Biochemist: Which surface of the target, 6-carboxy-5,6,7,8-tetrahydropterin synthase from Candidatus Thioglobus sp., does this nanobody cover? Both chains are numbered sequentially, without an antibody scheme.

Target: MFVLKIVTDFASAHSLRDYPGDCARLHGHNWTVEMLVESEVLNDVGIAIDFREIKKQTKAVAKRLDHQYLNDIAPFDKLNPTAENIAKYFYEEVGQLINNQDVRVREVIIWETSRASVSYSQGKS

Starting binder: QVQLVESGGGLVQAEGSLRLSCLVSGDIFSINGMGWYRQAPGKQREFVARISAYDYIDYADSVRGRFTISKDNSKKTLYLQMGSLQPEDTAVYYCRLNSRREYWGQGTQVTVSS

Here is the predicted structure of the unmutated complex.
């Protein structure tokens, strides 16, 4: 099993609805996105998937959120824009761009700060 | 088991319209990303349109403004409304469902004559 990782980032603001602390107020983060992709298969050149492809698709999803107030844009206009929900968003959205019979998104890690992160993955089946 | 069945293809004159349908069978709820791809003879399969799990809609530049993707969750059906068809739109059109696994239909032929 090969696991490939790329790292990218985006900047956005959010407010946590129904939260009893300071995060209920408008504030921003430089979010770090770690995208982990797995494969058991290599092509004829010995590559599972090009890192540039993972990065391109992850950046395309990040661009939807970059320099935005997340609470104003779908799906975060209804879904609370927590780090957990952002991690799941990247997992689902990038997976639909790159997953195939050989390659799939394994895990997304969202860093809210340099010291705090949330990981999302679906359990093994 | 998940199965995808495309329909609605056929022969149409240039500037005409067609509506493709993709019926999803099996135990799948409305949580999946779905899309349309096409492959002309001797060419690679190319992206046409998709609706993501979070309802983000994307089109290939070559069809933007002419094609409209939609779905009906109650009927488990994905649609592609194709307007202003041109001969270069001639291809086999495939429905794709992608979540943890990738599923493809068998395709439906669209032929646009001058």
């Amino acid at each position: 099993m090969f696991v490939l990782k790329i790292v990218t980032d985006f900047a956005s603001a959010h407010s946590l609805r129904d939260y009893p602390g300071d995060c209920a107020r408008l504030h921003g983060h430089n979010w770090t996105v770690e995208m982990l992709v797995e494969s058991e298969v290599l092509n004829d050149v010995g590559i599972a998937i090009d890192f540039r492809e993972i990065k391109k698709q992850t950046k395309a999803v990040a661009k939807r959120l970059d320099h935005q107030y997340l609470n104003d844009i779908a799906p975060f206009d209804k879904l609370n824009p927590t780090a957990e929900n952002i991690a799941k968003y990247f997992y689902e959205e990038v997976g639909q761009l790159i997953n195939n019979q050989d390659v799939r998104v394994r895990e997304v890690i969202i860093w809210e700060t340099s010291r705090a992160s949330v990981s999302y993955s679906q359990g093994k089946s | 088991q998940v199965q995808l069945v495309e329909s609605g293809g056929g022969l149409v004159q240039a500037e005409g319209s067609l509506r493709l349908s993709c019926l999803v069978s099996g135990d799948i709820f409305s949580i999946n990303g779905m899309g349309w791809y096409r492959q002309a003879p001797g060419k690679q399969r190319e992206f046409v349109a998709r609706i993501s799990a979070y309802d983000y809609i994307d089109y290939a530049d070559s069809v933007r403004g002419r094609f409209t993707i939609s779905k009906d969750n109650s009927k488990k059906t994905l649609y592609l409304q194709m307007g202003s068809l041109q001969p270069e739109d001639t291809a086999v059109y495939y429905c794709r469902l992608n979540s943890r696994r990738e599923y493809w239909g068998q395709g439906t032929q669209v032929t646009v004559s001058s």

Structural biologist: Mainly the target helix bearing E92, E93 and Q96, and the following loop with N99 and N100. All structures and outcomes here are computed, with none confirmed by experiment.

Biochemist: Does the binder variant S52T with R100S weaken or strengthen the association?

Structural biologist: Neither, by prediction, so the start remains the running best. In CDR2, T52 keeps the hydrogen bond to target E93 and adds contact with Q96. In CDR3, S100 avoids a like charge near target R104 and bonds to it through the backbone, but loses the bond to target G123.

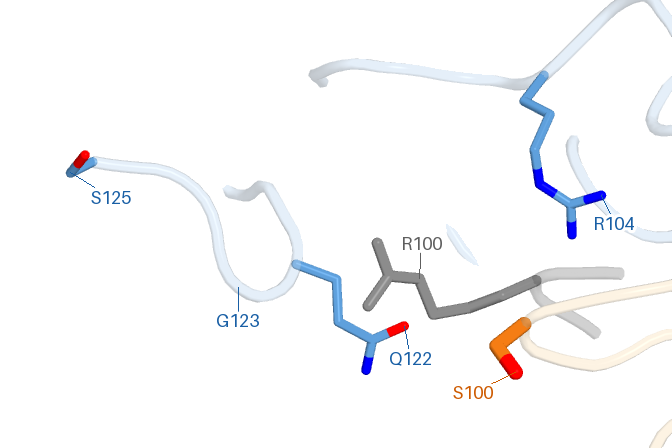
R100S near target R104 and G123, with the old side chain gray, the new orange and target residues blue. In every panel, a dashed line is a polar contact in that particular model; the discussion ignores those that don't recur across predictions.

Biochemist: Should Y54L with S99L be avoided?

Structural biologist: Yes, predicted binding drops sharply. Binder Y54 lies against target P75, Y89, E92 and E93, while S99 makes a backbone bond to target N99. Leucine may not replace the broad ring, but the variant has no reliable placement, and either substitution could be responsible.

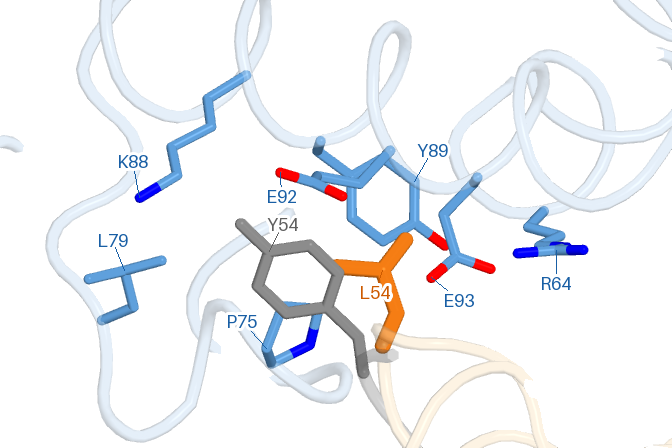
Y54L laid onto the earlier pose, near target P75, Y89, E92 and E93.

Biochemist: How would you describe the impact of R96A with E102V?

Structural biologist: Negligible, as modelled, so neither is kept. In CDR3, A96 loses arginine's bonds to the target backbone at Q96 and N99, and V102 touches target N99 instead of N100. Those bonds seem dispensable, or are offset by new CDR2 packing.

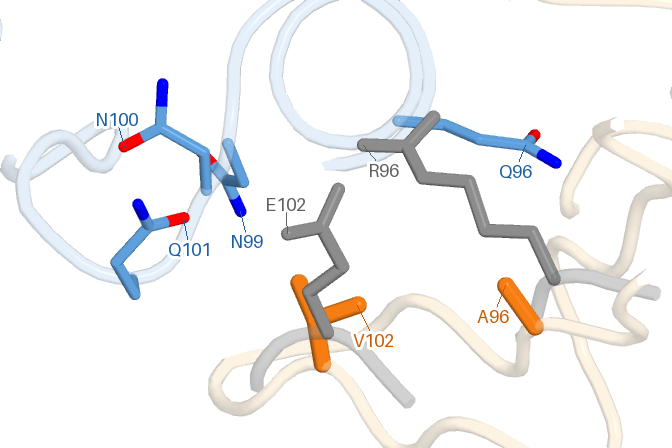
R96A and E102V near target Q96, N99 and N100.

Biochemist: Does N32D with R50Y undermine what the running best does well?

Structural biologist: Yes, predicted binding suffers badly. N32 in CDR1 has no stable contact, while R50 in CDR2 rests on target L97. The variant cannot be placed with confidence, leaving the cause open.

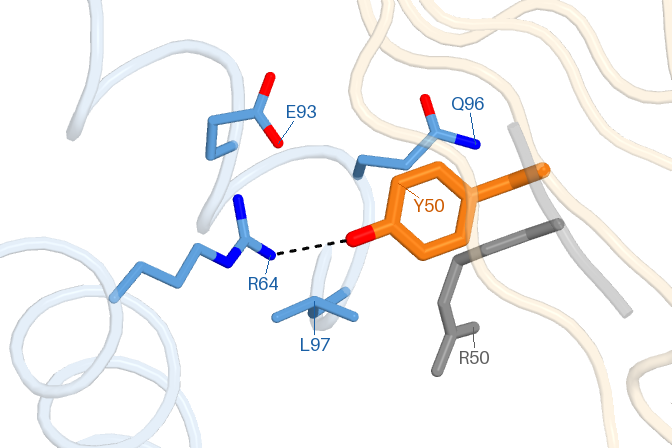
R50Y near target Q96 and L97.

Biochemist: Is N32F with R100N tolerated without loss of affinity?

Structural biologist: No, expected affinity falls steeply. The variant enlarges a CDR1 side chain and removes the arginine bonding to target G123. No dependable arrangement emerges to show which matters.

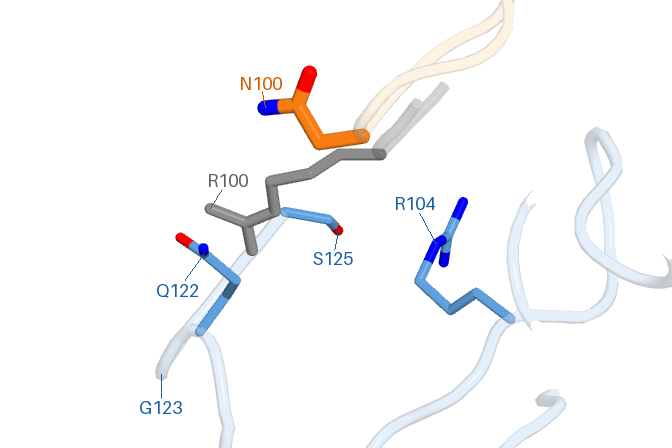
R100N near target R104 and G123.

Biochemist: Does A53V weaken or strengthen the association?

Structural biologist: It strengthens the predicted association and joins the running best. Alanine offers a backbone bond to target Q96; valine packs against target E92 and Q96, with a backbone bond to E93. Its branched side chain probably fills space along the helix. Neighbouring binder Y54 also gains a hydrogen bond to target E92.

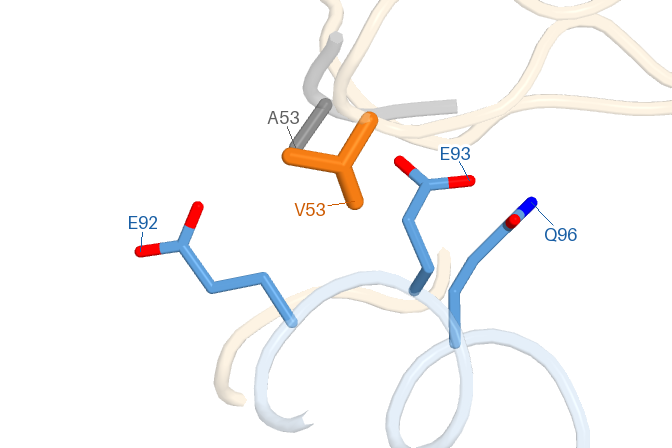
A53V near target E92, E93 and Q96.

Biochemist: Should N32F alone be avoided?

Structural biologist: On this running best, yes: computed binding drops heavily. Asparagine has no lasting contact to lose, yet phenylalanine leaves the binding mode uncertain. Perhaps CDR1, as it stands, cannot accommodate the ring.

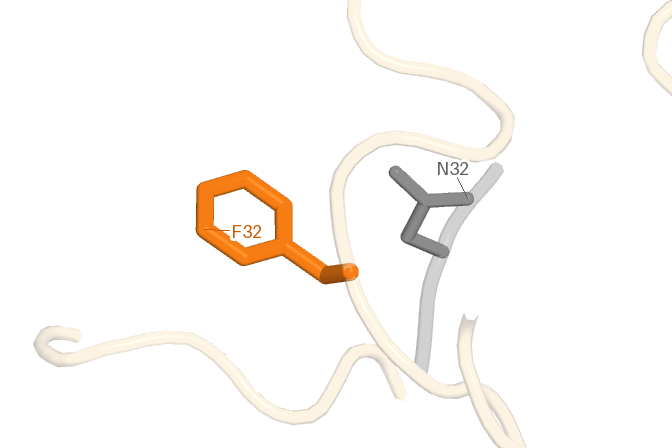
N32F laid onto the earlier pose, with no target residue close enough to draw.

Biochemist: What is the impact of E102D?

Structural biologist: Negligible in the prediction, so it is set aside. Binder E102 only grazes target N99 and N100, and the shorter aspartate makes no lasting contact. Bonds from binder Y54 to target E92 and binder N98 to target N99 disappear without evident cost.

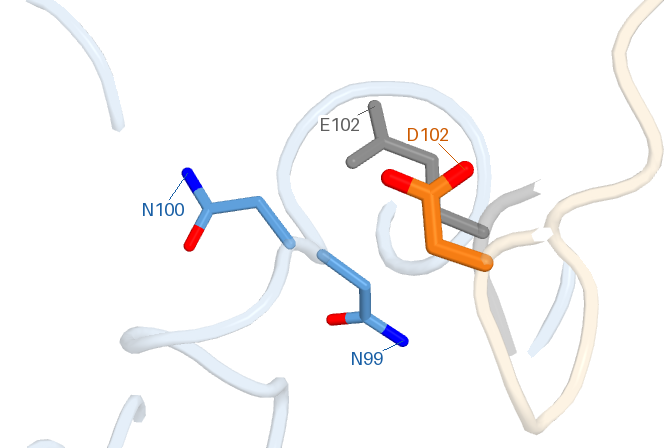
E102D near target N99 and N100.

Biochemist: Does V53H undermine the running best?

Structural biologist: Yes, modelled binding weakens. Histidine still touches target E92 but exchanges packing on Q96 for a backbone bond, and binder Y54 loses its bond to target E92. Compact valine seems to fit better than a polar ring.

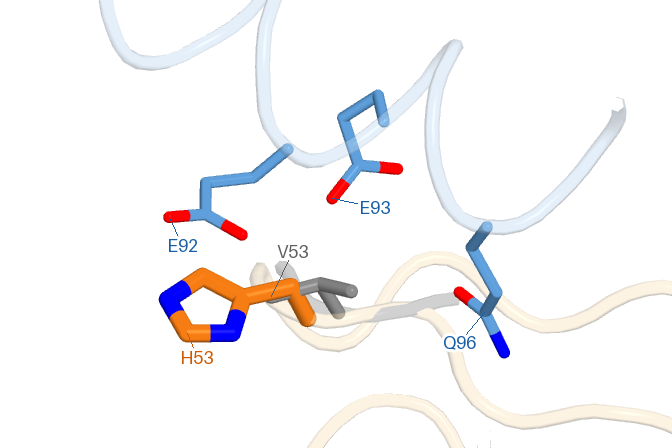
V53H near target E92, E93 and Q96.

Biochemist: Is F29S with E102D tolerated without loss of affinity?

Structural biologist: Yes, predicted affinity even improves greatly, and both are carried forward. Binder position 29 has no stable target contact before or after, while D102 touches target N100. Binder N32 now settles against target E92 and Q96, although some backbone bonds to the helix go. Since E102D alone is neutral, I suspect that removing the phenyl ring lets CDR1 rearrange, possibly helped by D102.

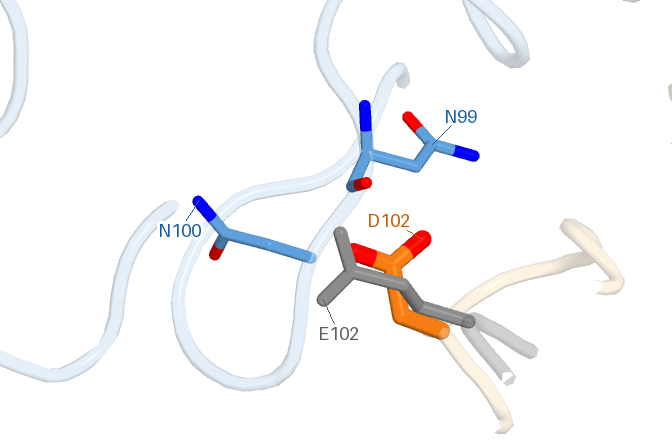
E102D beside target N99 and N100.

Biochemist: Does N98Q with S99D weaken or strengthen the association?

Structural biologist: It weakens it greatly, by prediction. The longer Q98 bonds to the target backbone at G95 instead of Q96, and D99 loses serine's backbone bond to target N99. Binder N32 also loses packing on the helix, suggesting that the interface shifts.

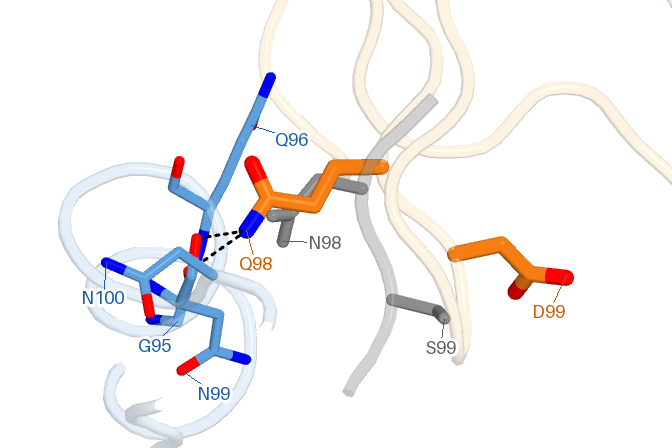
N98Q and S99D near target G95, Q96 and N99.

Biochemist: Should N32F with S99N be avoided?

Structural biologist: No, it boosts predicted binding and becomes the running best. F32 keeps asparagine's contacts with target E92, G95 and Q96 and extends to Y91 and Q122. Binder N99 retains the backbone bond to target N99. The ring may fit now because CDR1 sits differently after F29S with E102D, though S99N could also contribute.

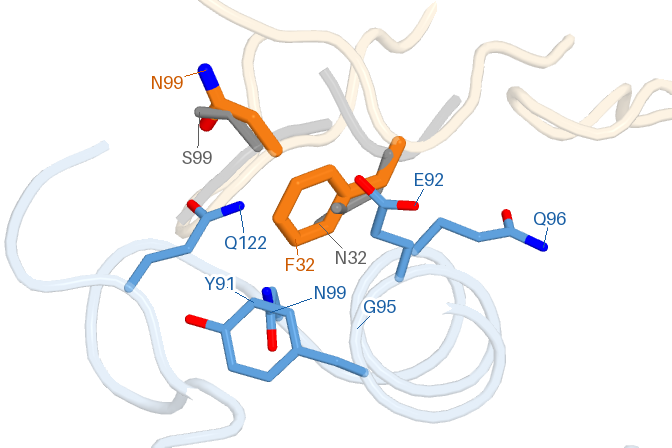
N32F and S99N near target Y91, Q96, N99 and Q122.

Biochemist: How would you describe the impact of S29T with R100K?

Structural biologist: Strongly negative, as computed. Binder position 29 still lacks a steady partner. In the running best, R100 forms a salt bridge with target E38 and hydrogen bonds to Y91 and the V105 backbone. Lysine loses these, meeting target Q122 and G123 instead. Charge alone probably cannot replace arginine's branched bonding group, though S29T may also disturb CDR1.

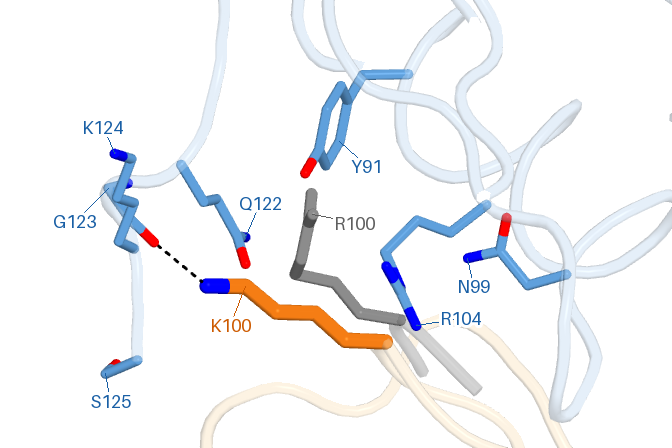
R100K near target Y91, R104, Q122 and G123.

Biochemist: Does S30Y with S52R undermine the running best?

Structural biologist: Yes, severely, according to the prediction. Binder S30 only brushes target Q122, while S52 bonds to target E93 and touches Q96. Either bulky replacement might crowd the interface, but the variant has no trustworthy pose to confirm that.

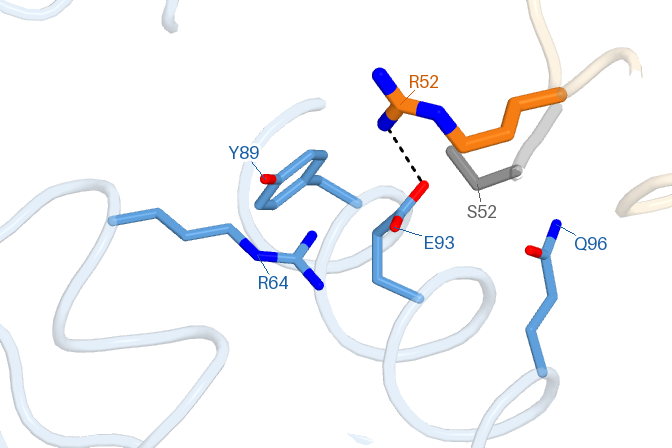
S52R near target E93 and Q96.

Biochemist: Is Y54R tolerated without loss of affinity?

Structural biologist: No, much of the expected affinity is lost. Tyrosine covers target P75, Y89, E92 and E93 and bonds to E92; with arginine, the binder finds no convincing position. Despite its glutamates, this patch seems to prefer an aromatic ring to a flexible positive charge.

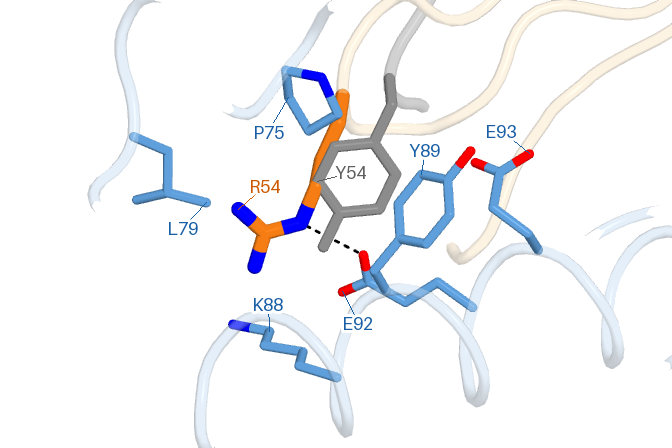
Y54R near target P75, Y89, E92 and E93.

Biochemist: Does Y54F with R100W weaken or strengthen the association?

Structural biologist: It weakens the modelled association sharply. Phenylalanine lacks the hydroxyl that probably bonds to target E92, and tryptophan cannot form the salt bridge to target E38. The variant's placement is uncertain, and the two effects cannot be separated.

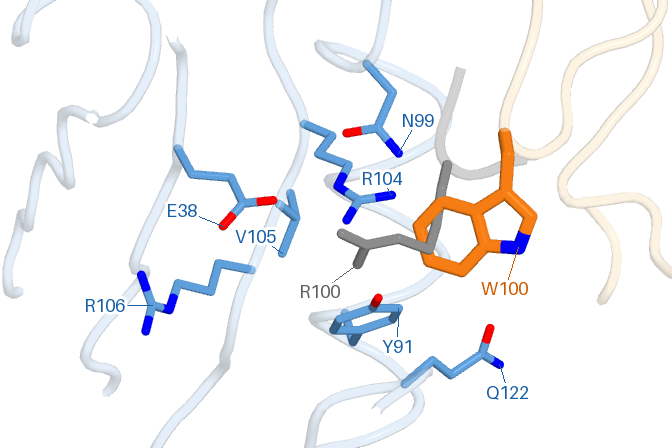
R100W near target E38, Y91 and R104.

Biochemist: Should F32Y with V53A be avoided?

Structural biologist: Yes, predicted binding falls a long way. Y32 keeps the ring's contacts and adds a bond to target Q122, while A53 only skims target E92 and E93. Lost valine packing would fit the earlier gain from A53V, but the added hydroxyl may carry its own cost.

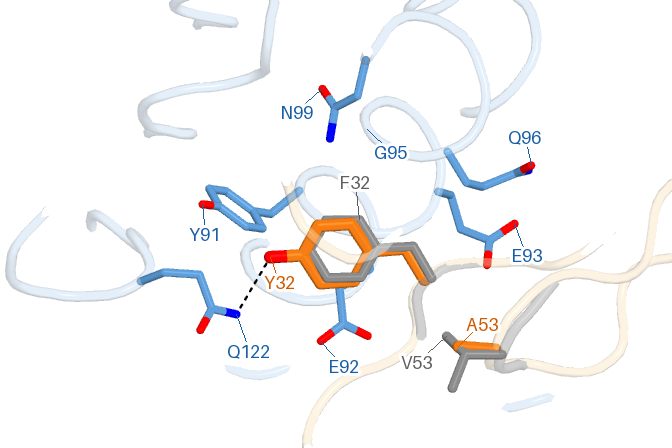
F32Y and V53A near target Y91, E92, Q96 and Q122.

Biochemist: Which design is best overall?

Structural biologist: The one carrying F29S, N32F, A53V, S99N and E102D. It is predicted to bind far better than the start, with a confidently modelled interface.

Final binder: QVQLVESGGGLVQAEGSLRLSCLVSGDISSIFGMGWYRQAPGKQREFVARISVYDYIDYADSVRGRFTISKDNSKKTLYLQMGSLQPEDTAVYYCRLNNRRDYWGQGTQVTVSS

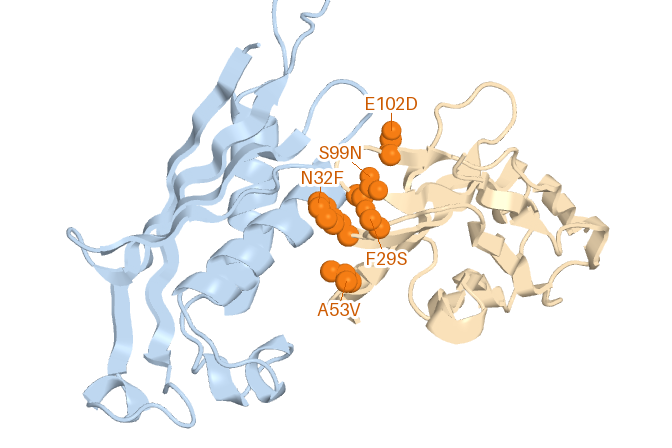
The final complex, with the target pale blue, the binder pale orange and side chains that differ from the start as orange spheres.

Biochemist: What does this target want from a binder?

Structural biologist: Against the target helix, the predictions favor tyrosine at binder position 54, compact valine at 53, and a small hydroxyl side chain at 52. They favor phenylalanine at 32 only in the context that includes binder S29, N99 and D102, so a residue without target contacts may still shape the interface. In CDR3, they favor asparagine at 98 for bonding to the target backbone and arginine at 100 for reaching target E38 and Y91. Binder positions 96 and 102 look more forgiving.

They argue against arginine at 54 and histidine at 53. Less certainly, because the substitutions come in pairs, they also disfavor bulk at 52, a longer side chain at 98, an acid at 99, and replacing R100 once its salt bridge has formed.